Side-chain substitutions in a minibinder against a PEP-CTERM protein

The target was a PEP-CTERM protein-sorting domain-containing protein from the Telluria group.

Target sequence: MHGKKIFAAVALAAASLAAGSAYAADVSQSKTITLTDGTIDYGRSLQAKAGDTFSDRWNFTISGAGDIGTGVVAVSPGLVDVINITGFSLFNSAGLSLGGVQQASGLADVWTLNASKLVADSYYLLITGTVLTSKSISYGGNLTVTAVPEPATYGMLLAGLGVAAFLARRRKDDKAA

Starting binder sequence: SILEDIFYALFKVIIDLFGDDDEELVDMAYNILAKADDNDGDDDEEEFQKLLIEFNKKIAKRLLKKS

Folding the sequences together gives this model.
Amino acid sequence: MHGKKIFAAVALAAASLAAGSAYAADVSQSKTITLTDGTIDYGRSLQAKAGDTFSDRWNFTISGAGDIGTGVVAVSPGLVDVINITGFSLFNSAGLSLGGVQQASGLADVWTLNASKLVADSYYLLITGTVLTSKSISYGGNLTVTAVPEPATYGMLLAGLGVAAFLARRRKDDKAA
Amino acid sequence: SILEDIFYALFKVIIDLFGDDDEELVDMAYNILAKADDNDGDDDEEEFQKLLIEFNKKIAKRLLKKS
């Protein structure tokens, strides 16, 4: 019959590549990255087969409120498309997600994702894609978290010191000693 | 040639994304091209992919400054 089954027609075109290798493999990985000074480069390479798929997780934490910017790039050198990044998403610990924006596809797969006002939490980026060649492929990205500048951050520091000073005298703290 | 195709692909992505020559990205593209010219085995392929990953990382970092 139809619709869904033909399915397979489309899937068979992709599967033809996989059938050449017997079976498409799931080459997904999950890794933890630790930001240094609010930023980290990430990426992978692997020798894979056409038809292999990946749904990679890049796990990280944010220790304070911040805005996140991240991008992932895979350039296929030589005018032969070797990798297709099909999705880029950010998940928090509750499973809420935000999708990125595809900036380019084809010989250069480019996705970006910006999220504002993230709270301290555990997150992961999900990068999904398919391998289009039977040789090495790679992608690379960057993740940068910018602390949310609070209008009172400096004033809170100053006045936080003033809070400390207030603390020095405020009742809570007139008793500091 | 294959080398010309590789350089075209790398350079095109730089121009398409940023609209100008980024000297660092162009320099990285030349390094990738040089490795592609010498790429005759698995070790060369691994180093080629390492250079390509660094190129991809740099592009991603630049995109964050452009967005």

All structures and effects on binding described here were computed, and none was tested by experiment.

1. The first step made Asp5Thr + Glu45Leu + Phe48Ile in the binder. Asp5, in helix 1, lay against target loop residues Gly78 and Leu79; in helix 3, Glu45 met target Ser136 and Phe48 met Pro77. The predicted affinity was severely compromised. The binder shifted, and although Leu45 reached target Pro77 and Ser138, Ile48 only grazed Pro77 and Thr5 left the Gly78–Leu79 segment. A looser hold on the loop may have contributed, but no single substitution could be blamed. The starting design remained the parent sequence.

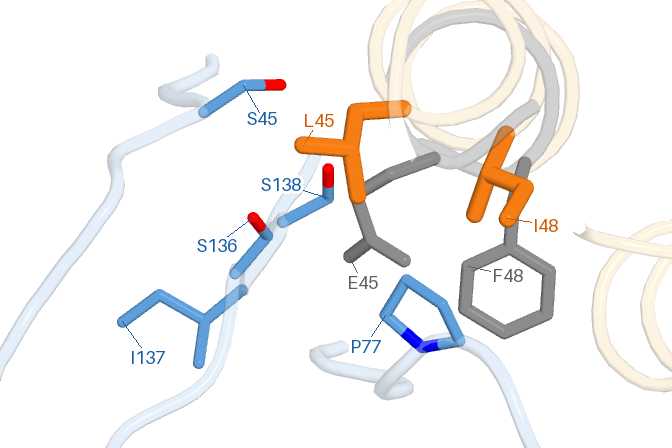
Glu45Leu and Phe48Ile near target Pro77, Ser136 and Ser138, with the old binder superimposed on the new pose (old side chains gray, new ones orange, target residues blue). Each close-up shows one of several predicted models, with close polar atoms joined by dashes; the text counts only contacts that most of the models share.

2. Asp5Glu + Ile6Thr + Asn56Gln altered binder Asp5 again, along with Ile6, which rested on target Pro77, and Asn56 of helix 3, which hydrogen-bonded to the backbone of target Val73 and Val75. When these were introduced, predicted binding weakened, and the parent sequence was kept. Thr6 bonded to the Pro77 backbone, and Gln56 to Ser138 and the Val75 backbone. Binder Tyr8 and Ile53, however, lost touch with target Leu79 and Arg44, respectively, so the new bonds may not have repaid the lost packing.

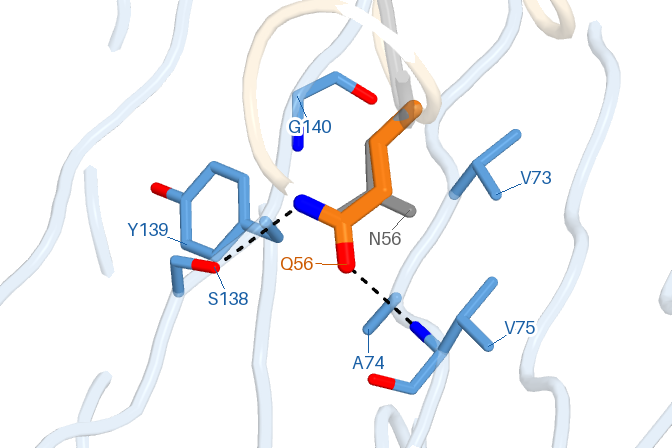
Asn56Gln among target Val73, Val75, Ser138 and Tyr139.

3. Asp5Glu was then made alone, at the binder position beside target Gly78 and Leu79. Once it was made, the modeled interaction was preserved at about the parent's level. Glu5 kept only the Leu79 contact, suggesting that either acid suited this site and that the Gly78 contact mattered little. The substitution was not carried forward.

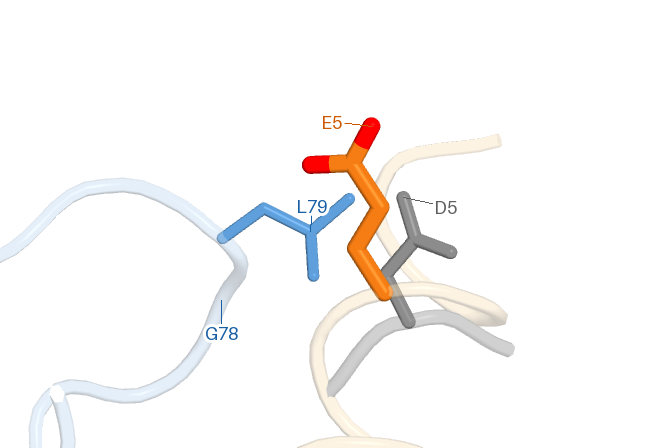
Asp5Glu beside target Gly78 and Leu79.

4. Phe48Ile + Gln49Phe + Asn56His changed helix 3, where binder Phe48 covered target Pro77, Gln49 hydrogen-bonded to Ser138 and the Ser136 backbone, and Asn56 bonded to the strand carrying Val73. Against the target, this variant was predicted to perform far worse than the parent sequence, and it was discarded. No reliable binding mode emerged. Replacing polar amides with rings could have disrupted the bonding to the strands, though no contacts were available to confirm this.

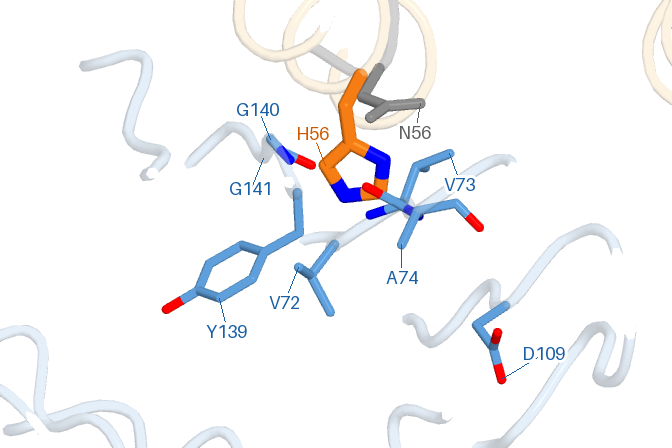
Asn56His near target Val73, Ala74 and Tyr139, with the variant superimposed on the parent's pose.

5. Lys57Gln replaced a binder lysine in helix 3 that lay along target Asp41, Tyr42 and Gly140. The predicted affinity improved. Gln57 stayed against Asp41 and Gly140, reached Gly141 and hydrogen-bonded to the Tyr42 backbone. The lysine had formed no salt bridge with Asp41, so a neutral amide able to pair with the main chain probably made better use of the site. This variant became the parent sequence.

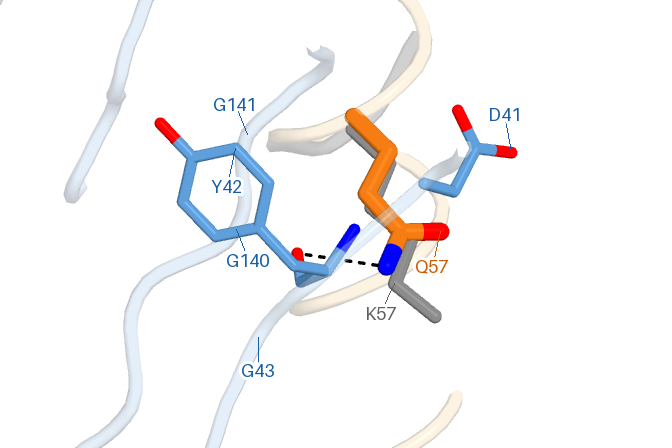
Lys57Gln beside target Asp41, Tyr42, Gly140 and Gly141.

6. Ile6Thr was tried alone, at the helix 1 position resting on target Pro77. With it in the parent sequence, computed binding weakened, and it was set aside. Thr6 merely brushed Pro77 and Gly78. The proline ring apparently preferred the larger nonpolar surface of isoleucine, which might also have accounted for the result of step 2.

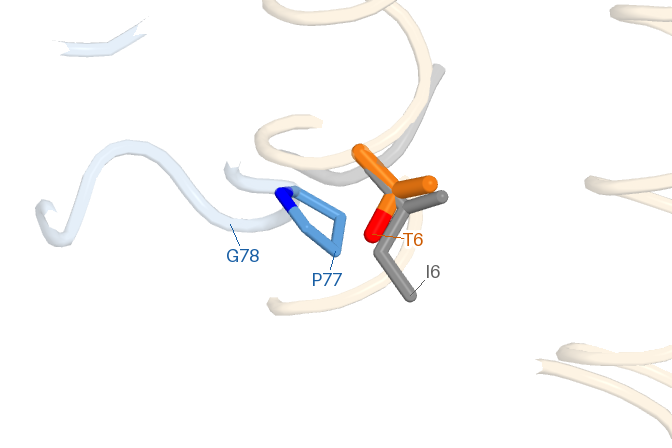
Ile6Thr next to target Pro77 and Gly78.

7. Leu17Lys + Glu45Gln + Leu64Glu involved binder Leu17, which met target Val110 from helix 1; Glu45, beside target Ser136; and Leu64, which covered Gly69, Thr70 and Asn142 from late in helix 3. Once these were made, the predicted interaction was badly undermined, and the parent sequence stood. The variant could not be placed on the target with confidence. Burying charges where leucines had packed would be costly, a plausible cause that this combination did not isolate.

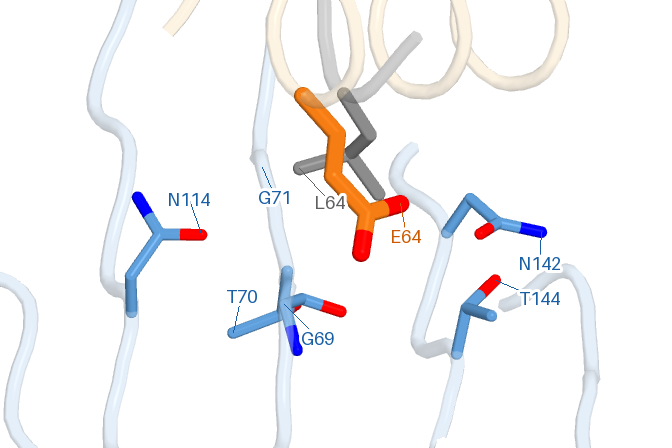
Leu64Glu near target Gly69, Thr70 and Asn142, with the variant superimposed on the parent's pose.

8. Asn56Leu exchanged the binder amide bonded to the backbone of target Val73 and Val75 for a hydrocarbon of similar size. The variant was predicted to perform far worse than the parent sequence and was dropped. Leu56 still lay against Val73, Val75, Tyr139 and Gly140, but the hydrogen bonds disappeared and the binder moved. Despite the nearby valines, the site seemed to need a polar partner for the target's main chain.

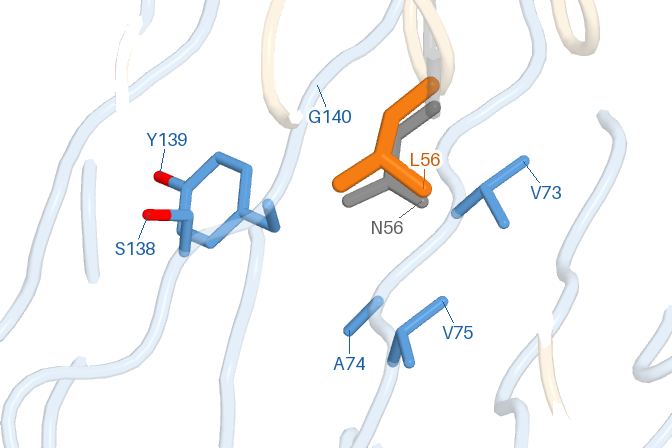
Asn56Leu among target Val73, Val75, Tyr139 and Gly140.

9. Ile53Asn + Asn56Tyr + Lys61Arg ran along helix 3. Binder Ile53 lay over target Arg44, Ser45 and Ser138, Asn56 bonded to Val73 and Val75, and Lys61 formed a salt bridge with Asp41. The predicted affinity was heavily compromised, leaving the parent sequence in place. Arg61 kept the bridge, Tyr56 bonded to the Val75 backbone, and Asn53 bonded to Ser45 and the Arg44 backbone. Yet binder Phe48 and Leu52 both left target Pro77, perhaps because the bulky tyrosine altered how the helix sat.

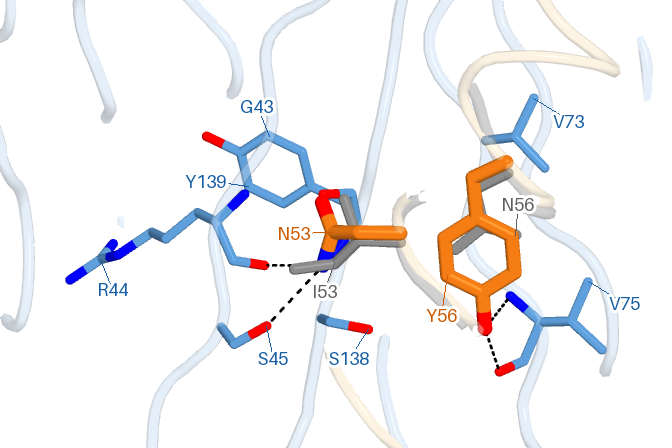
Asn56Tyr and Ile53Asn near target Arg44, Ser45, Val73, Val75 and Ser138.

10. Ala9Gly + Glu45Ala + Ile53Val shortened binder Ala9, which skimmed target Ser76 to Gly78 from helix 1; Glu45, beside target Ser136; and Ile53, over Arg44, Ser45 and Ser138. When these were introduced, predicted binding was essentially unchanged, and the parent sequence was retained. Gly9 and Val53 touched the target only lightly, and Ala45 made no lasting contact. Compensation may have come from binder Leu10 meeting target Pro77 and binder Asp43 forming a salt bridge with target Lys135.

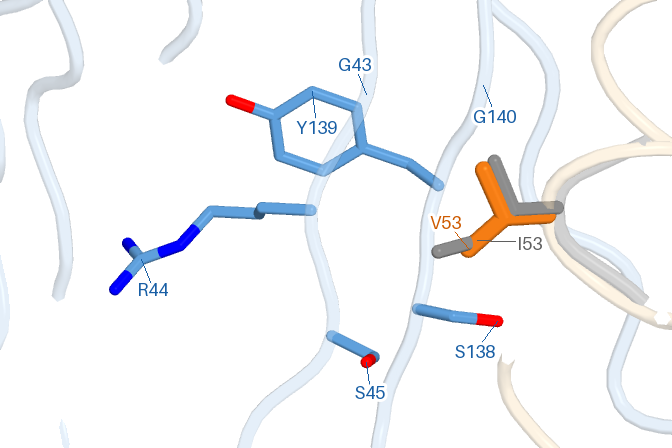
Ile53Val near target Arg44, Ser45 and Ser138.

11. Asn56Gln, on its own, lengthened the binder amide that bonded to the backbone of target Val73 and Val75. The modeled interaction was preserved much as in the parent sequence, and the substitution was not adopted in this step. Gln56 kept the Val75 bond, traded the Val73 bond for one to Ser138, and reached Ala74 and Tyr139. Unlike leucine, either amide could evidently satisfy the polar groups here.

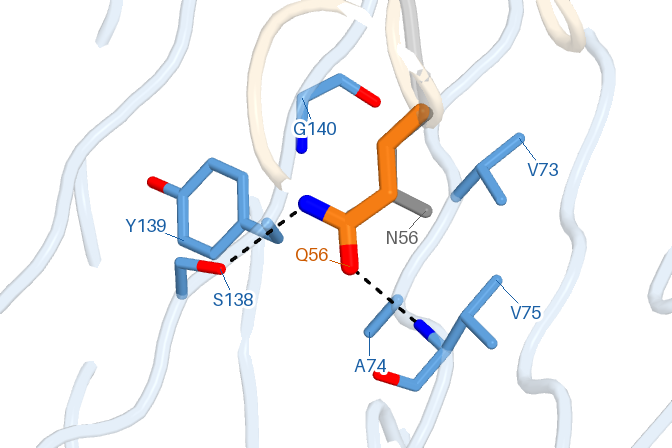
Asn56Gln among target Val73, Ala74, Val75, Ser138 and Tyr139.

12. Ile6Tyr + Val13Ile + Ile53Gln changed binder Ile6, against target Pro77; Val13 of helix 1, against Val75; and Ile53, over Arg44, Ser45 and Ser138. This variant was predicted to perform much worse than the parent sequence and went no further. The binder was displaced: Tyr6 met target Pro77 and Gly78, Ile13 met Ala108 instead of Val75, and Gln53 hydrogen-bonded to Ser45. Added bulk on helix 1 or polarity at position 53 could have been responsible.

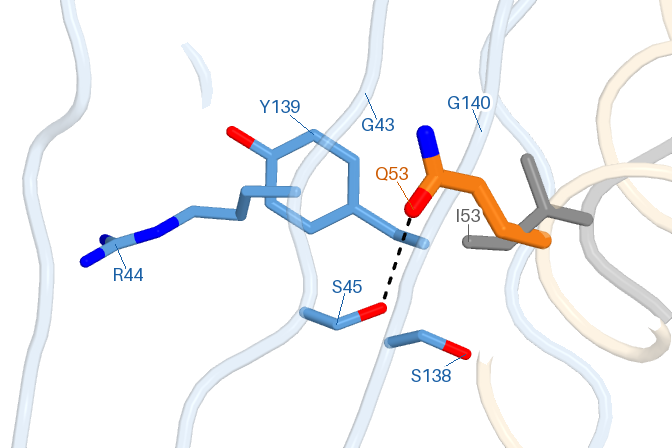
Ile53Gln near target Gly43, Arg44, Ser45 and Ser138.

13. Leu63His replaced a helix 3 leucine in only slight contact with target Val73, Val110 and Thr112. The predicted affinity was sharply compromised, and the parent sequence was kept. His63 settled against target Gln103 and Val110, while binder Leu64 lost target Asn142 and Glu45 lost Ser136. These changes did not fully explain so large an effect, although a polar ring may have fitted poorly near the valines.

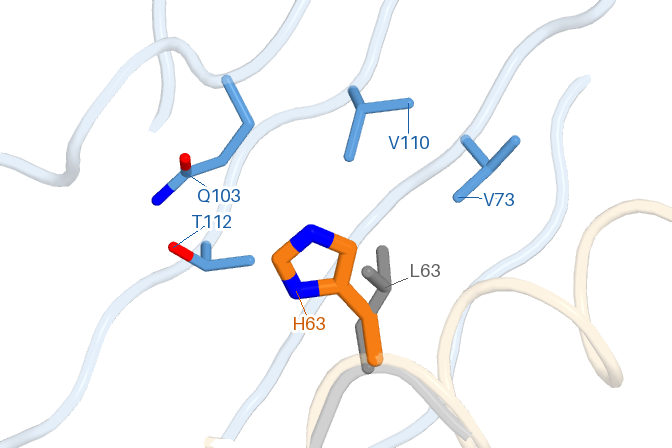
Leu63His near target Val73, Gln103, Val110 and Thr112.

14. Ala60Phe enlarged the binder residue that sat on target Gly71 and Gly141 from helix 3. When it was introduced, predicted binding was greatly weakened, and it was rejected. The modeling gave no dependable arrangement of the complex. Glycines let a helix approach a sheet closely, and the gap that held a methyl group probably had no room for a phenyl ring.

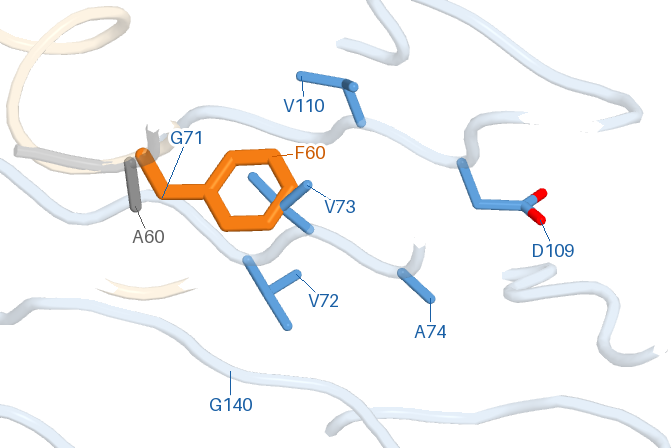
Ala60Phe near target Gly71, Val73 and Gly140, with the variant superimposed on the parent's pose.

15. Gln57Asn shortened the binder amide that touched target Asp41, Gly140 and Gly141 and bonded to the Tyr42 backbone. Once it was made, the computed interaction stayed near that of the parent sequence, which retained glutamine. Asn57 remained against Asp41 and bonded to the Gly141 backbone instead. An amide reaching the main chain thus appeared to matter more than which strand it reached.

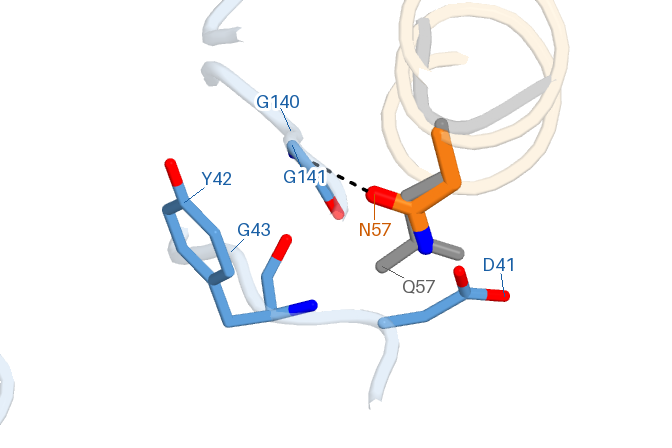
Gln57Asn beside target Asp41, Tyr42 and Gly141.

16. Gln49Ala + Leu63Arg + Leu64Met affected binder Gln49, hydrogen-bonded to target Ser136 and Ser138; Leu63, lightly touching Val73, Val110 and Thr112; and Leu64, over Gly69, Thr70 and Asn142. The variant was predicted to perform far worse than the parent sequence and was not kept. Its position on the target remained uncertain. The lost amide or a charge at position 63, where histidine had also fared poorly, might have been the cause.

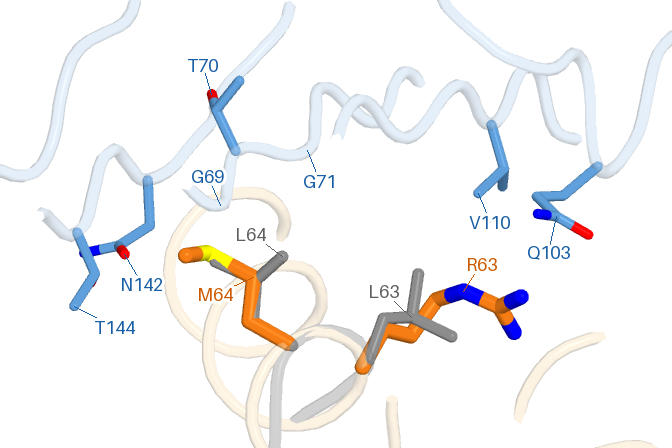
Leu64Met and Leu63Arg near target Gly69, Thr70, Val110 and Asn142, with the variant superimposed on the parent's pose.

17. Ala9Thr + Asn56Gln + Lys65Ala involved binder Ala9, skimming the target loop at Pro77; Asn56, bonded to target Val73 and Val75; and Lys65 of helix 3, which had no persistent target contact. The predicted affinity improved, and all three substitutions were carried forward. Thr9 lay against Pro77 and hydrogen-bonded to the Gly78 backbone, Gln56 repeated its contacts from step 11, and Ala65 stayed clear of the target. Since Asn56Gln alone had made little difference, Thr9 was the likeliest contributor, but it was never tried separately.

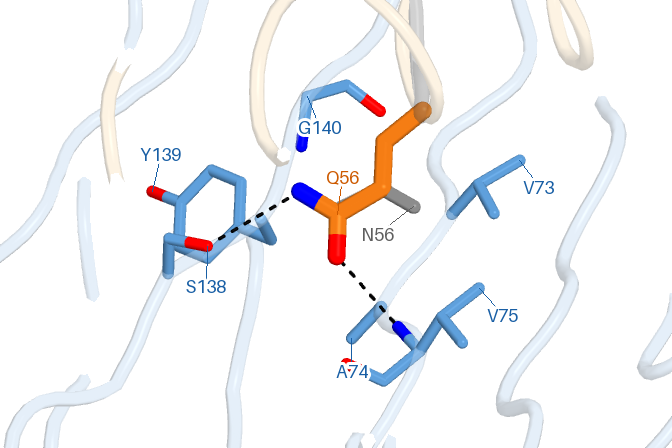
Asn56Gln among target Val73, Val75, Ser138, Tyr139 and Gly140.

The best design carried Ala9Thr + Asn56Gln + Lys57Gln + Lys65Ala. It was predicted to bind better than the starting design, through a confidently modeled interface.

Final binder sequence: SILEDIFYTLFKVIIDLFGDDDEELVDMAYNILAKADDNDGDDDEEEFQKLLIEFQQKIAKRLLAKS

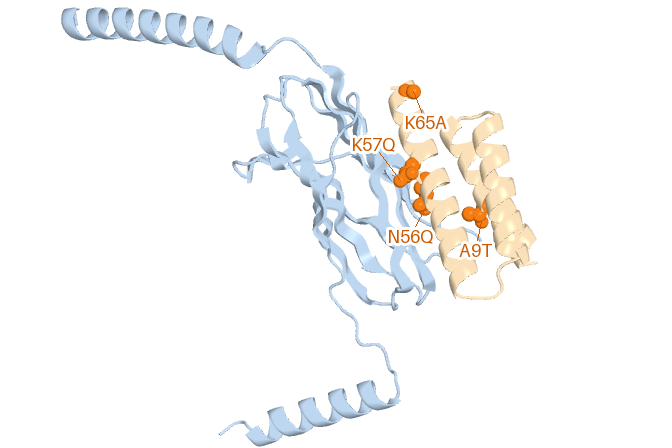
The final complex, with the target pale blue, the binder pale orange and the side chains that differ from the start as orange spheres.

Overall, the predictions favored a binder that laid helix 3 closely across the target's strands and surrounded loop residue Pro77 with nonpolar surface. On the strands, they favored asparagine or glutamine at binder positions 56 and 57, each bonding to the target's main chain, and a small residue, alanine, at 60 over the glycines. At the loop they favored Ile6, with Phe48 and Leu52 alongside and, less certainly, threonine at 9 to add a backbone bond.

Binder Leu63 was best left in place. Val13, Leu17, Ile53 and Leu64 supplied further packing, Gln49 bonded to target Ser138, and Lys61 paired with target Asp41, though none of these six was varied alone. Position 5 accepted either acid, and positions 45 and 53 tolerated smaller side chains in one combination. The predictions disfavored leucine at 56, a bulky ring at 60, histidine at 63 and threonine at 6, as well as combinations that gained hydrogen bonds while surrendering the packing around the loop.